Design review of an antibody Fv against Runella PhnO

The target was the PhnO protein from Runella, possibly a single domain of it.

Target sequence: MPSIFLRRATPPDVTLIYSFLCELEEETFDFEQFNTIYNRNLLNPDCHYFLAFDHDRCVGYASVHAQWLLHHCGKVGEIQEMFVIPDYRSKGIGQLLIQQLFEVAQHENFEILEVTANKKRLDTHRFYERQGLERTHFKFVKKMK

Starting Fv: VH: QVQLVQSGGGVVQPGRSLKLSCLASGYTFTDYAMNWVKQRPGRGLEWIGRINGNSGKLHYNQDFKDRFTISRDKSKNTLYLQMNSLRPEDTAVYYCARTDMLDLSDWGQGTLVTVSS VL: DIQMTQSPSTLSASVGDRVTITCKASENVHSFLSWYQQKPGKAPKLLIYGASELQTGVPSRFSGSGSGTDFTLTISSLQPDDFATYYCGQNLTLPLTFGQGTKVEVK

Predicted starting complex, target first:
């Protein structure tokens, strides 16, 4: 098992995270808008971004955003992204990243930690279920642009 | 170990077609985007286009979009470049290359295409 | 499209020399700039990504610097294996675009 180091993301990490999300979503995002949103979110204490490293190589990324939700009468975290580079998959890095998000949830007193996963990604569904998350809701989407 | 092995080149007359192949091994083929790059003799590099690994979405340089088509066969781990209506200026070495985190990290050995009367 | 301009086009140097190659982008590419090395009859090889990050297996005498529109590749002490053509390339926007190349040759 590689020796993996986790740390919080900082402003210079934007290019690395951009590269991960472009690969994950198979999109070429507008970098200026991406950078603006990222730096705005880094100033928000309810947004948490983590990177995983094997020595100097960044191999993974995870994020959670928290909101105060009336119907939960408390703070709820939503896992926004979870990405491990293909060469490092199935080596326990995803588990390390989500455990870090569980620690955030504990320290920040979240009532619930949630994630939405694409219905076609069955391995992702099994991963989250093994981590103790339960599949309970459908997501309905309307594109506005 | 990532390997990209190219084939399918040769000498063809103007107006003809040619299909280039790039056989990939050493990684999960559909996890990475794949690209074609042209290099004319004594000249620099010119990106032709890419196919995304998971979605199969295509992106083309406008200079090539009308005559060149990128495709793949996932069951054979093979990337293709179909070149139509070939011109003398298409004489070049053509490379396939794998994208890793936005960079062209792994390249095939190149395939020479010569278009002459 | 983002134009990439390298300087010089050809550079004559001796083993041991400090070699500097520059690359200018027509638009801000932030740090989305890579350097490639190509020897005759061979495919390009990625040396530097993210403007300054060494690709695995690349000797530490290679370094990259710059951001925005102006970038530099430096070879601190040229070795016989380093006589080659070098290309910069931006990967912020499609189409990917490359500089015209800098040939480093024996003085």
């Amino acid at each position: 098992m590689p020796s993996i180091f986790l740390r919080r993301a900082t402003p210079p990490d934007v290019t690395l995270i951009y590269s991960f999300l472009c690969e994950l979503e198979e999109e070429t995002f507008d970098f200026e808008q991406f950078n603006t949103i990222y730096n705005r979110n880094l100033l928000n204490p309810d947004c948490h971004y983590f990177l995983a490293f094997d020595h100097d190589r960044c191999v993974g990324y995870a994020s959670v955003h928290a909101q105060w939700l009336l119907h939960h009468c408390g703070k709820v975290g939503e896992i926004q992204e979870m990405f491990v580079i293909p060469d490092y998959r199935s080596k326990g890095i995803g588990q390390l990243l989500i455990q870090q998000l569980f620690e955030v949830a504990q320290h920040e007193n979240f009532e619930i930690l949630e994630v939405t996963a694409n219905k076609k990604r069955l391995d992702t569904h099994r991963f989250y279920e093994r981590q103790g998350l339960e599949r309970t809701h459908f997501k309905f989407v309307k594109k506005m642009k | 170990q990532v390997q990209l092995v190219q084939s399918g080149g040769g000498v063809v007359q103007p107006g003809r077609s040619l299909k280039l192949s790039c056989l990939a091994s050493g990684y999960t083929f559909t996890d990475y985007a794949m690209n074609w790059v042209k290099q004319r003799p004594g000249r620099g590099l010119e990106w032709i286009g890419r196919i995304n690994g998971n979605s199969g979405k295509l992106h083309y340089n406008q200079d090539f979009k009308d005559r060149f088509t990128i495709s793949r066969d996932k069951s054979k781990n093979t990337l293709y470049l179909q070149m139509n209506s070939l011109r003398p200026e298409d004489t070049a070495v053509y490379y396939c290359a794998r994208t890793d985190m936005l960079d062209l990290s792994d390249w095939g050995q190149g395939t020479l295409v010569t278009v002459s009367s | 499209d983002i134009q990439m301009t390298q300087s010089p086009s050809t550079l004559s140097a001796s083993v041991g020399d400090r070699v500097t190659i520059t690359c200018k982008a027509s638009e801000n590419v932030h740090s989305f700039l890579s350097w490639y090395q190509q020897k005759p009859g061979k495919a390009p090889k990625l040396l530097i990504y993210g403007a300054s990050e060494l690709q695995t297996g690349v000797p530490s005498r290679f370094s990259g610097s710059g951001s925005g529109t102006d970038f530099t590749l430096t070879i601190s002490s040229l070795q016989p294996d380093d006589f080659a053509t070098y290309y910069c390339g931006q990967n912020l926007t499609l189409p990917l675009t490359f500089g015209q190349g800098t040939k480093v040759e024996v003085k």

The site covered a helical stretch from T15 to E25, the loop E26 to T28, then F31 and E32, with a second patch from F83 to R89 and R121 nearby. Target residues carry no prefix, while H: and L: mark the binder's heavy and light chains, each numbered sequentially. All structures and outcomes here were computed, and none was tested experimentally.

Variant 1. Introducing H:N52Q in CDR-H2 raised predicted binding over the starting design. Asparagine had rested against E26 and hydrogen bonded to its backbone, and the longer glutamine kept only the packing. However, H:K57 gained a salt bridge with E27, which may have more than repaid the lost bond. This became the current lead.

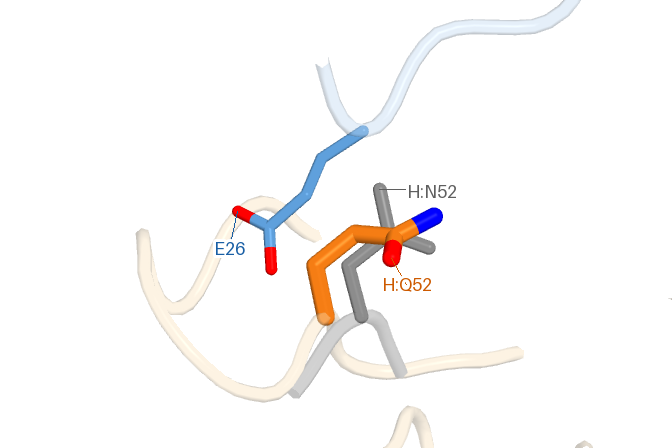
H:N52Q beside E26, with the old side chain in gray, the new one in orange and target residues in blue. Only one of the repeated predictions is pictured each time, with dashes for its possible hydrogen bonds; some don't hold up in repeat predictions, and the text doesn't count them.

Variant 2. The H:S55Y variant, set against the current lead, was a weaker predicted binder. This CDR-H2 serine bonded to E26 through both its backbone and its hydroxyl. Tyrosine lay against E26 and K120 but lost the side-chain bond, and the backbone bond from H:G53 to E26 also went. The ring was probably too bulky for this turn.

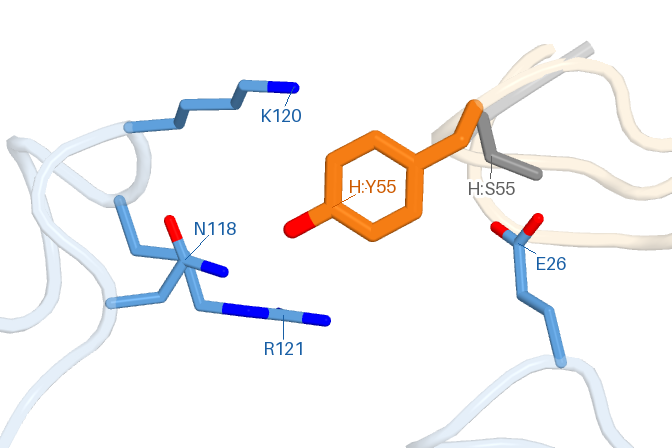
H:S55Y with E26, N118, K120 and R121.

Variant 3. Model output for H:S55T showed essentially unaltered binding. Threonine, with its hydroxyl at the same reach as serine's, preserved both bonds to E26. It added some packing there without evident benefit, so serine stayed.

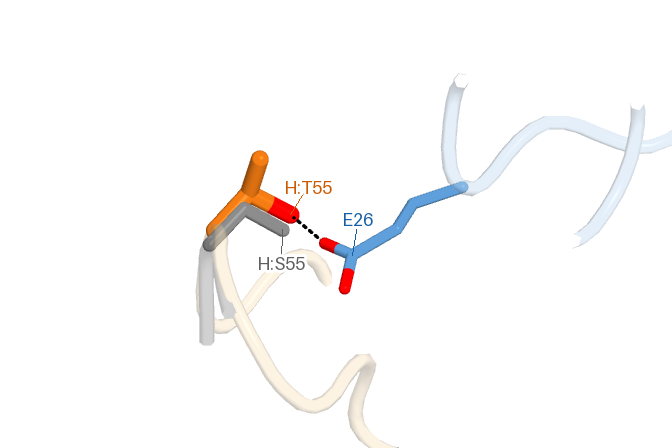
H:S55T next to E26.

Variant 4. For H:D31E, H:Y32W and L:L94G together, the computed verdict was detrimental. In CDR-H1, glutamate retained aspartate's contact with P86 and salt bridge with R89. Tryptophan leaned on P86 and D87 but lacked tyrosine's hydrogen bond to D87. In CDR-L3, glycine gave up a marginal contact with T28. No single swap could be blamed, and none was kept.

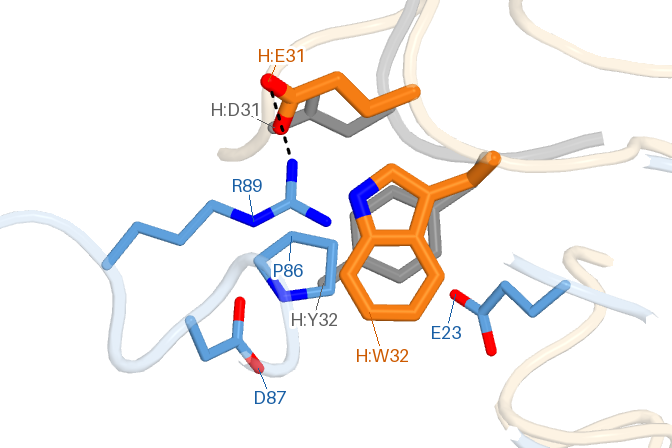
H:D31E and H:Y32W with E23, P86, D87 and R89.

Variant 5. My read on H:G53R, L:H30F and L:F32L was a large predicted loss in affinity. In the current lead, H:G53 bonded to E26 through its backbone, L:H30 touched F31 and bonded to E32, and L:F32 sat against T15, Y18 and F31. The variant could not be placed reliably on the target. Crowding in CDR-H2 and a weakened CDR-L1 grip were both plausible, but could not be separated.

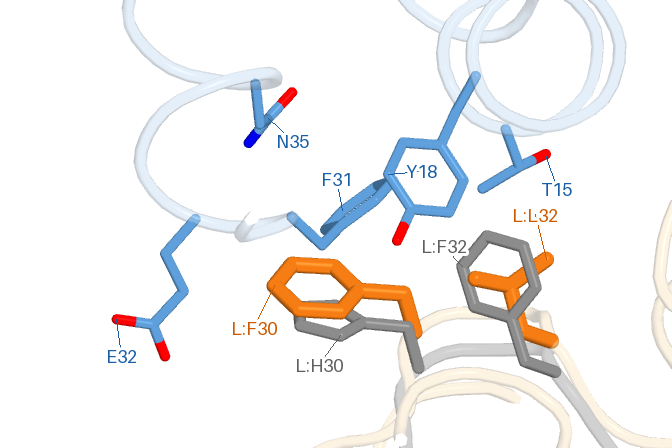
L:F32L and L:H30F with T15, Y18, F31, E32 and N35.

Variant 6. The outcome of L:F32K was no real change in modelled binding. Lysine kept the T15 contact, lost Y18 and F31, and hydrogen bonded to S19. Meanwhile H:L102 reached C22, L:S31 bonded to T15 and the L:L92 backbone bonded to Y18. These gains seemed to offset the missing ring, and the current lead stood.

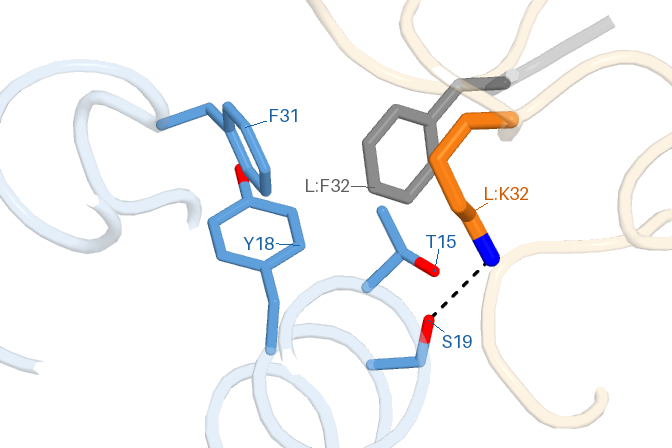
L:F32K among T15, Y18, S19 and F31.

Variant 7. Introducing H:L102Q in CDR-H3 left predicted binding intact. Leucine had covered Y18 and S19, whereas glutamine touched only Y18. The position apparently tolerated a polar side chain of similar size, but leucine was retained.

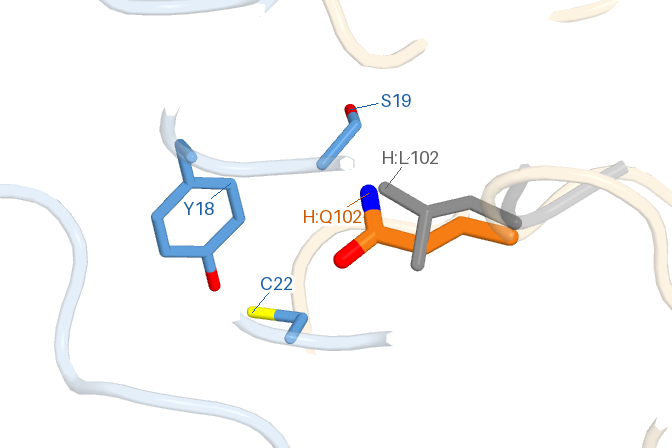
H:L102Q near Y18, S19 and C22.

Variant 8. The H:K57H variant was expected to bind more weakly than the current lead. Histidine, shorter and mostly uncharged, lost the salt bridge with E27 and found no lasting contact to replace it. This supported the idea that the bridge contributed to the gain in variant 1.

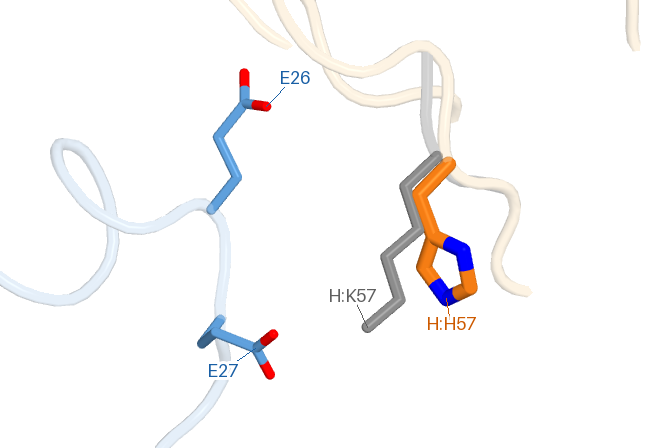
H:K57H with E26 and E27.

Variant 9. Model output for L:F32D indicated severely impaired binding, with no trustworthy pose. Aspartate probably could neither cover T15, Y18 and F31 as phenylalanine had nor compensate as the long lysine had. It also brought negative charge to an already acidic site.

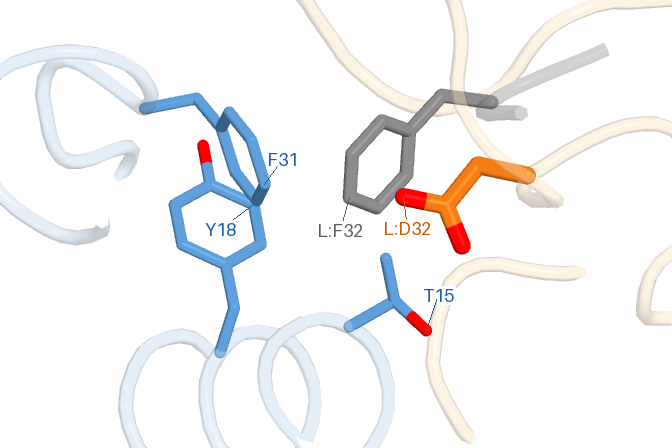
L:F32D with T15, Y18 and F31.

Variant 10. The computed verdict on H:S55N was detrimental. Asparagine kept the backbone bond to E26 and packed against it, but the side-chain bond disappeared. With the tyrosine and threonine results, this suggested that the position needed a hydroxyl close to the backbone.

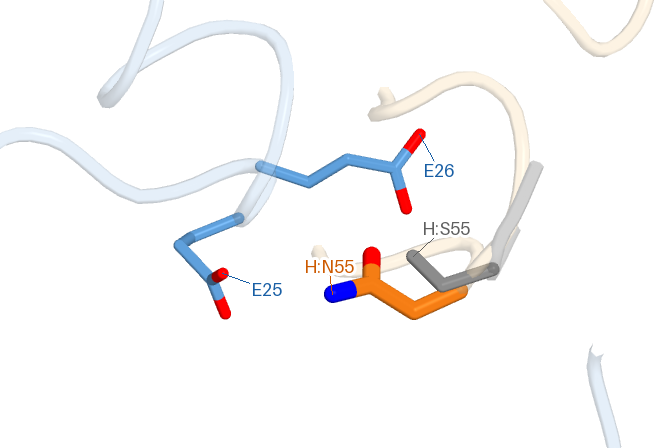
H:S55N beside E25 and E26.

Variant 11. I read H:N54R, H:D100T and H:M101L as a probable gain in predicted affinity. In CDR-H2, arginine kept asparagine's backbone bond to E26, packed on that residue and bonded to the L24 backbone, although it approached the like charges of R89 and R121. In CDR-H3, threonine removed an acid that had sat close to E23. Leucine preserved methionine's contacts with F20, E23, F83 and I85, including the backbone bond to E23, and added S19, while H:L102 gained C22. Reduced repulsion and extra contacts could each have helped, and all three swaps entered the current lead together.

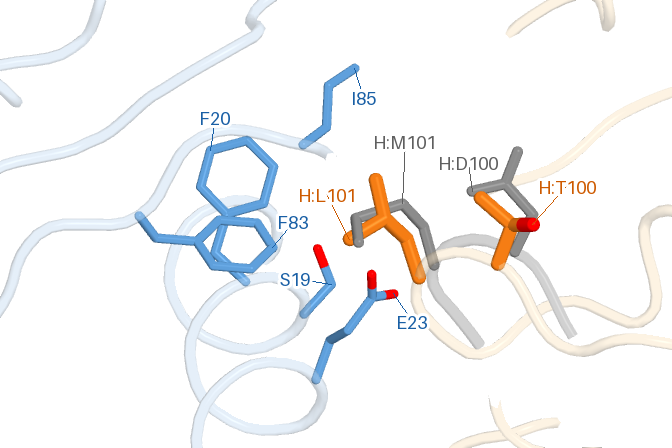
H:M101L and H:D100T with S19, F20, E23, F83 and I85.

Variant 12. The outcome of L:S31T in CDR-L1 was no appreciable change in predicted binding. Both residues only grazed T15, so the extra methyl group had little to act on. Serine stayed.

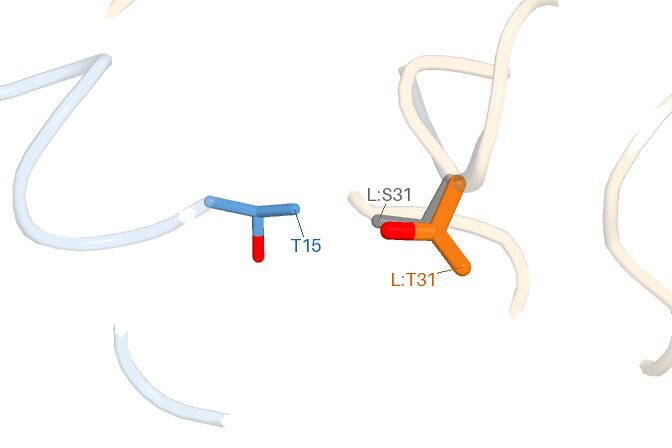
L:S31T near T15.

Variant 13. Introducing H:Q52K sharply lowered predicted binding. Lysine rested against E26 just as glutamine had, and formed no salt bridge despite its charge. The contacts did not explain a drop this large.

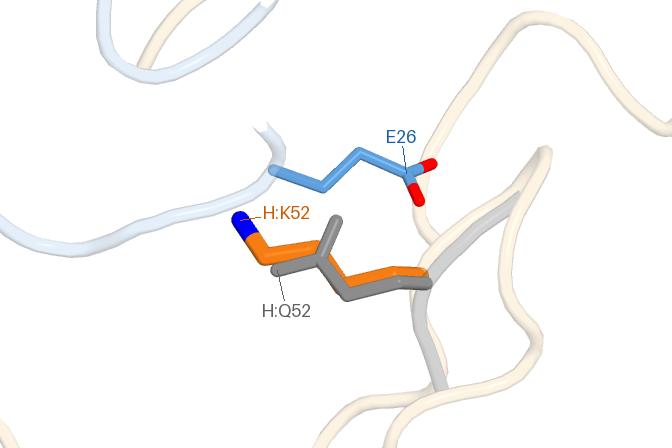
H:Q52K beside E26.

Variant 14. The variant carrying H:D31Q, H:Y32F and L:L92I was, as modelled, about equivalent to the current lead. Glutamine bonded to R89, which aspartate by now only brushed. Phenylalanine held P86 but lost the bond to D87, and isoleucine in CDR-L3 met F31 as leucine had. L:L94 also settled against T28, and H:R54 was no longer close to R89. The changes may have cancelled out, and none was adopted.

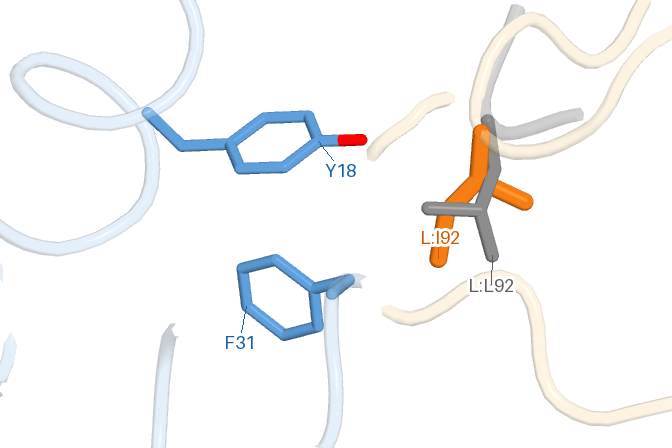
L:L92I with Y18 and F31.

Variant 15. Model output for L:F32Y showed heavily impaired binding. Tyrosine retained the contacts with T15, Y18 and F31 and even bonded to the T15 backbone. Yet the pose shifted, with H:L101 losing S19 and H:L102 losing C22. Accommodating the hydroxyl apparently cost CDR-H3 some of its fit.

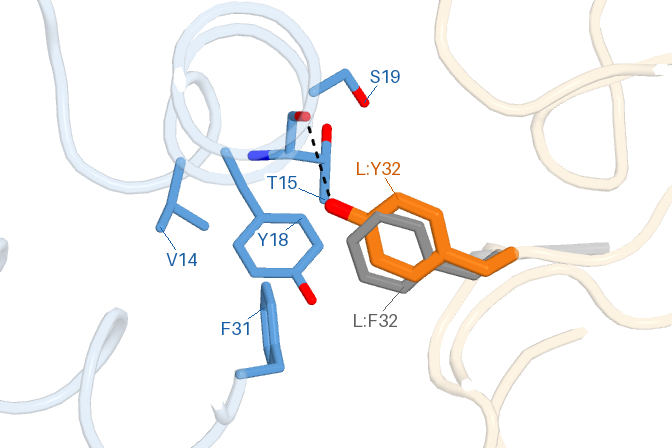
L:F32Y among V14, T15, Y18, S19 and F31.

Variant 16. For H:D103K in CDR-H3, the computed verdict was beneficial. Neither residue made a stable contact with the target, but L:L92 gained packing on Y18 and H:R54 no longer lay near R89. The effect was presumably indirect, through loop shape or a charge better matched to the acidic site. This became the current lead.

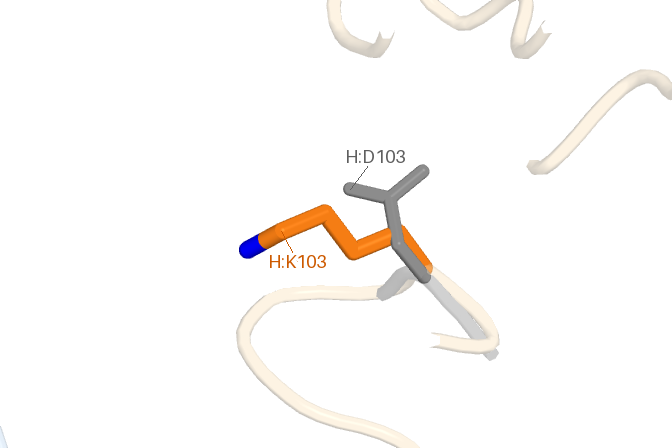
H:D103K, with no target residue close enough to be drawn.

Variant 17. My read on L:H30Y was probably no real difference in predicted affinity. Tyrosine kept histidine's contact with F31 but not its bond to E32, suggesting that this bond was dispensable. Histidine stayed.

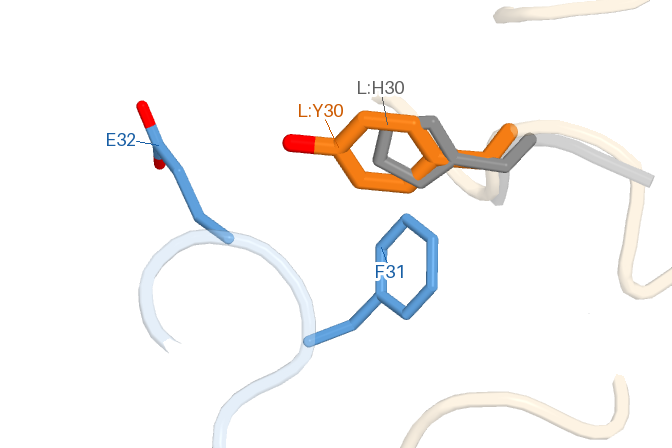
L:H30Y with F31 and E32.

The best design was variant 16, carrying H:N52Q, H:N54R, H:D100T, H:M101L and H:D103K with an unchanged light chain. It was predicted to bind far better than the start, and its interface was modelled with confidence.

Final Fv: VH: QVQLVQSGGGVVQPGRSLKLSCLASGYTFTDYAMNWVKQRPGRGLEWIGRIQGRSGKLHYNQDFKDRFTISRDKSKNTLYLQMNSLRPEDTAVYYCARTTLLKLSDWGQGTLVTVSS VL: DIQMTQSPSTLSASVGDRVTITCKASENVHSFLSWYQQKPGKAPKLLIYGASELQTGVPSRFSGSGSGTDFTLTISSLQPDDFATYYCGQNLTLPLTFGQGTKVEVK

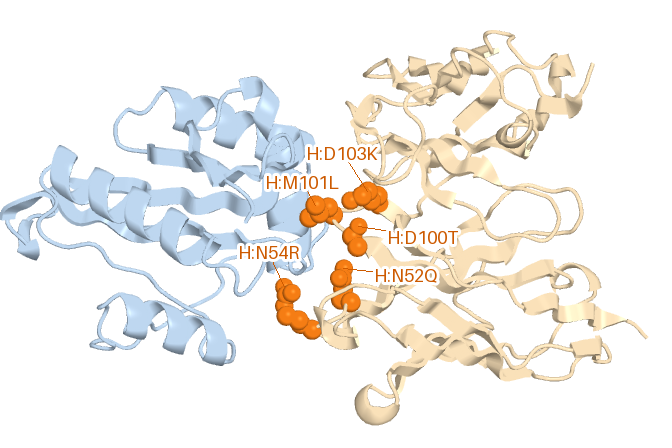
The final complex, with the target in pale blue, the binder in pale orange and the changed side chains as orange spheres.

The predictions favored a CDR-H2 that surrounded the acidic E26 and E27 loop. That meant glutamine at H:52, a small hydroxyl side chain at H:55 and lysine at H:57 to pair with E27, with backbone bonds to E26 from H:G53 through H:S55. H:R54, which in the final design also bonded to the E23 and L24 backbones, was favored only as part of a combination.

In CDR-H3, the favored design placed leucine at H:101 against S19, F20, E23 and F83, and had no acid at H:100 or H:103, though only H:103 was changed in isolation. H:L102 covered Y18, S19 and C22 but tolerated glutamine. H:Y32 rested on P86, while L:H30, L:F32 and L:L92 gathered around F31, the latter two also meeting Y18. L:30 accepted either histidine or tyrosine, and L:32 either phenylalanine or lysine.

The swaps the predictions argued against were aspartate or tyrosine at L:32, tyrosine or asparagine at H:55, histidine at H:57 and lysine at H:52. The last showed that positive charge suited this acidic site only in particular places.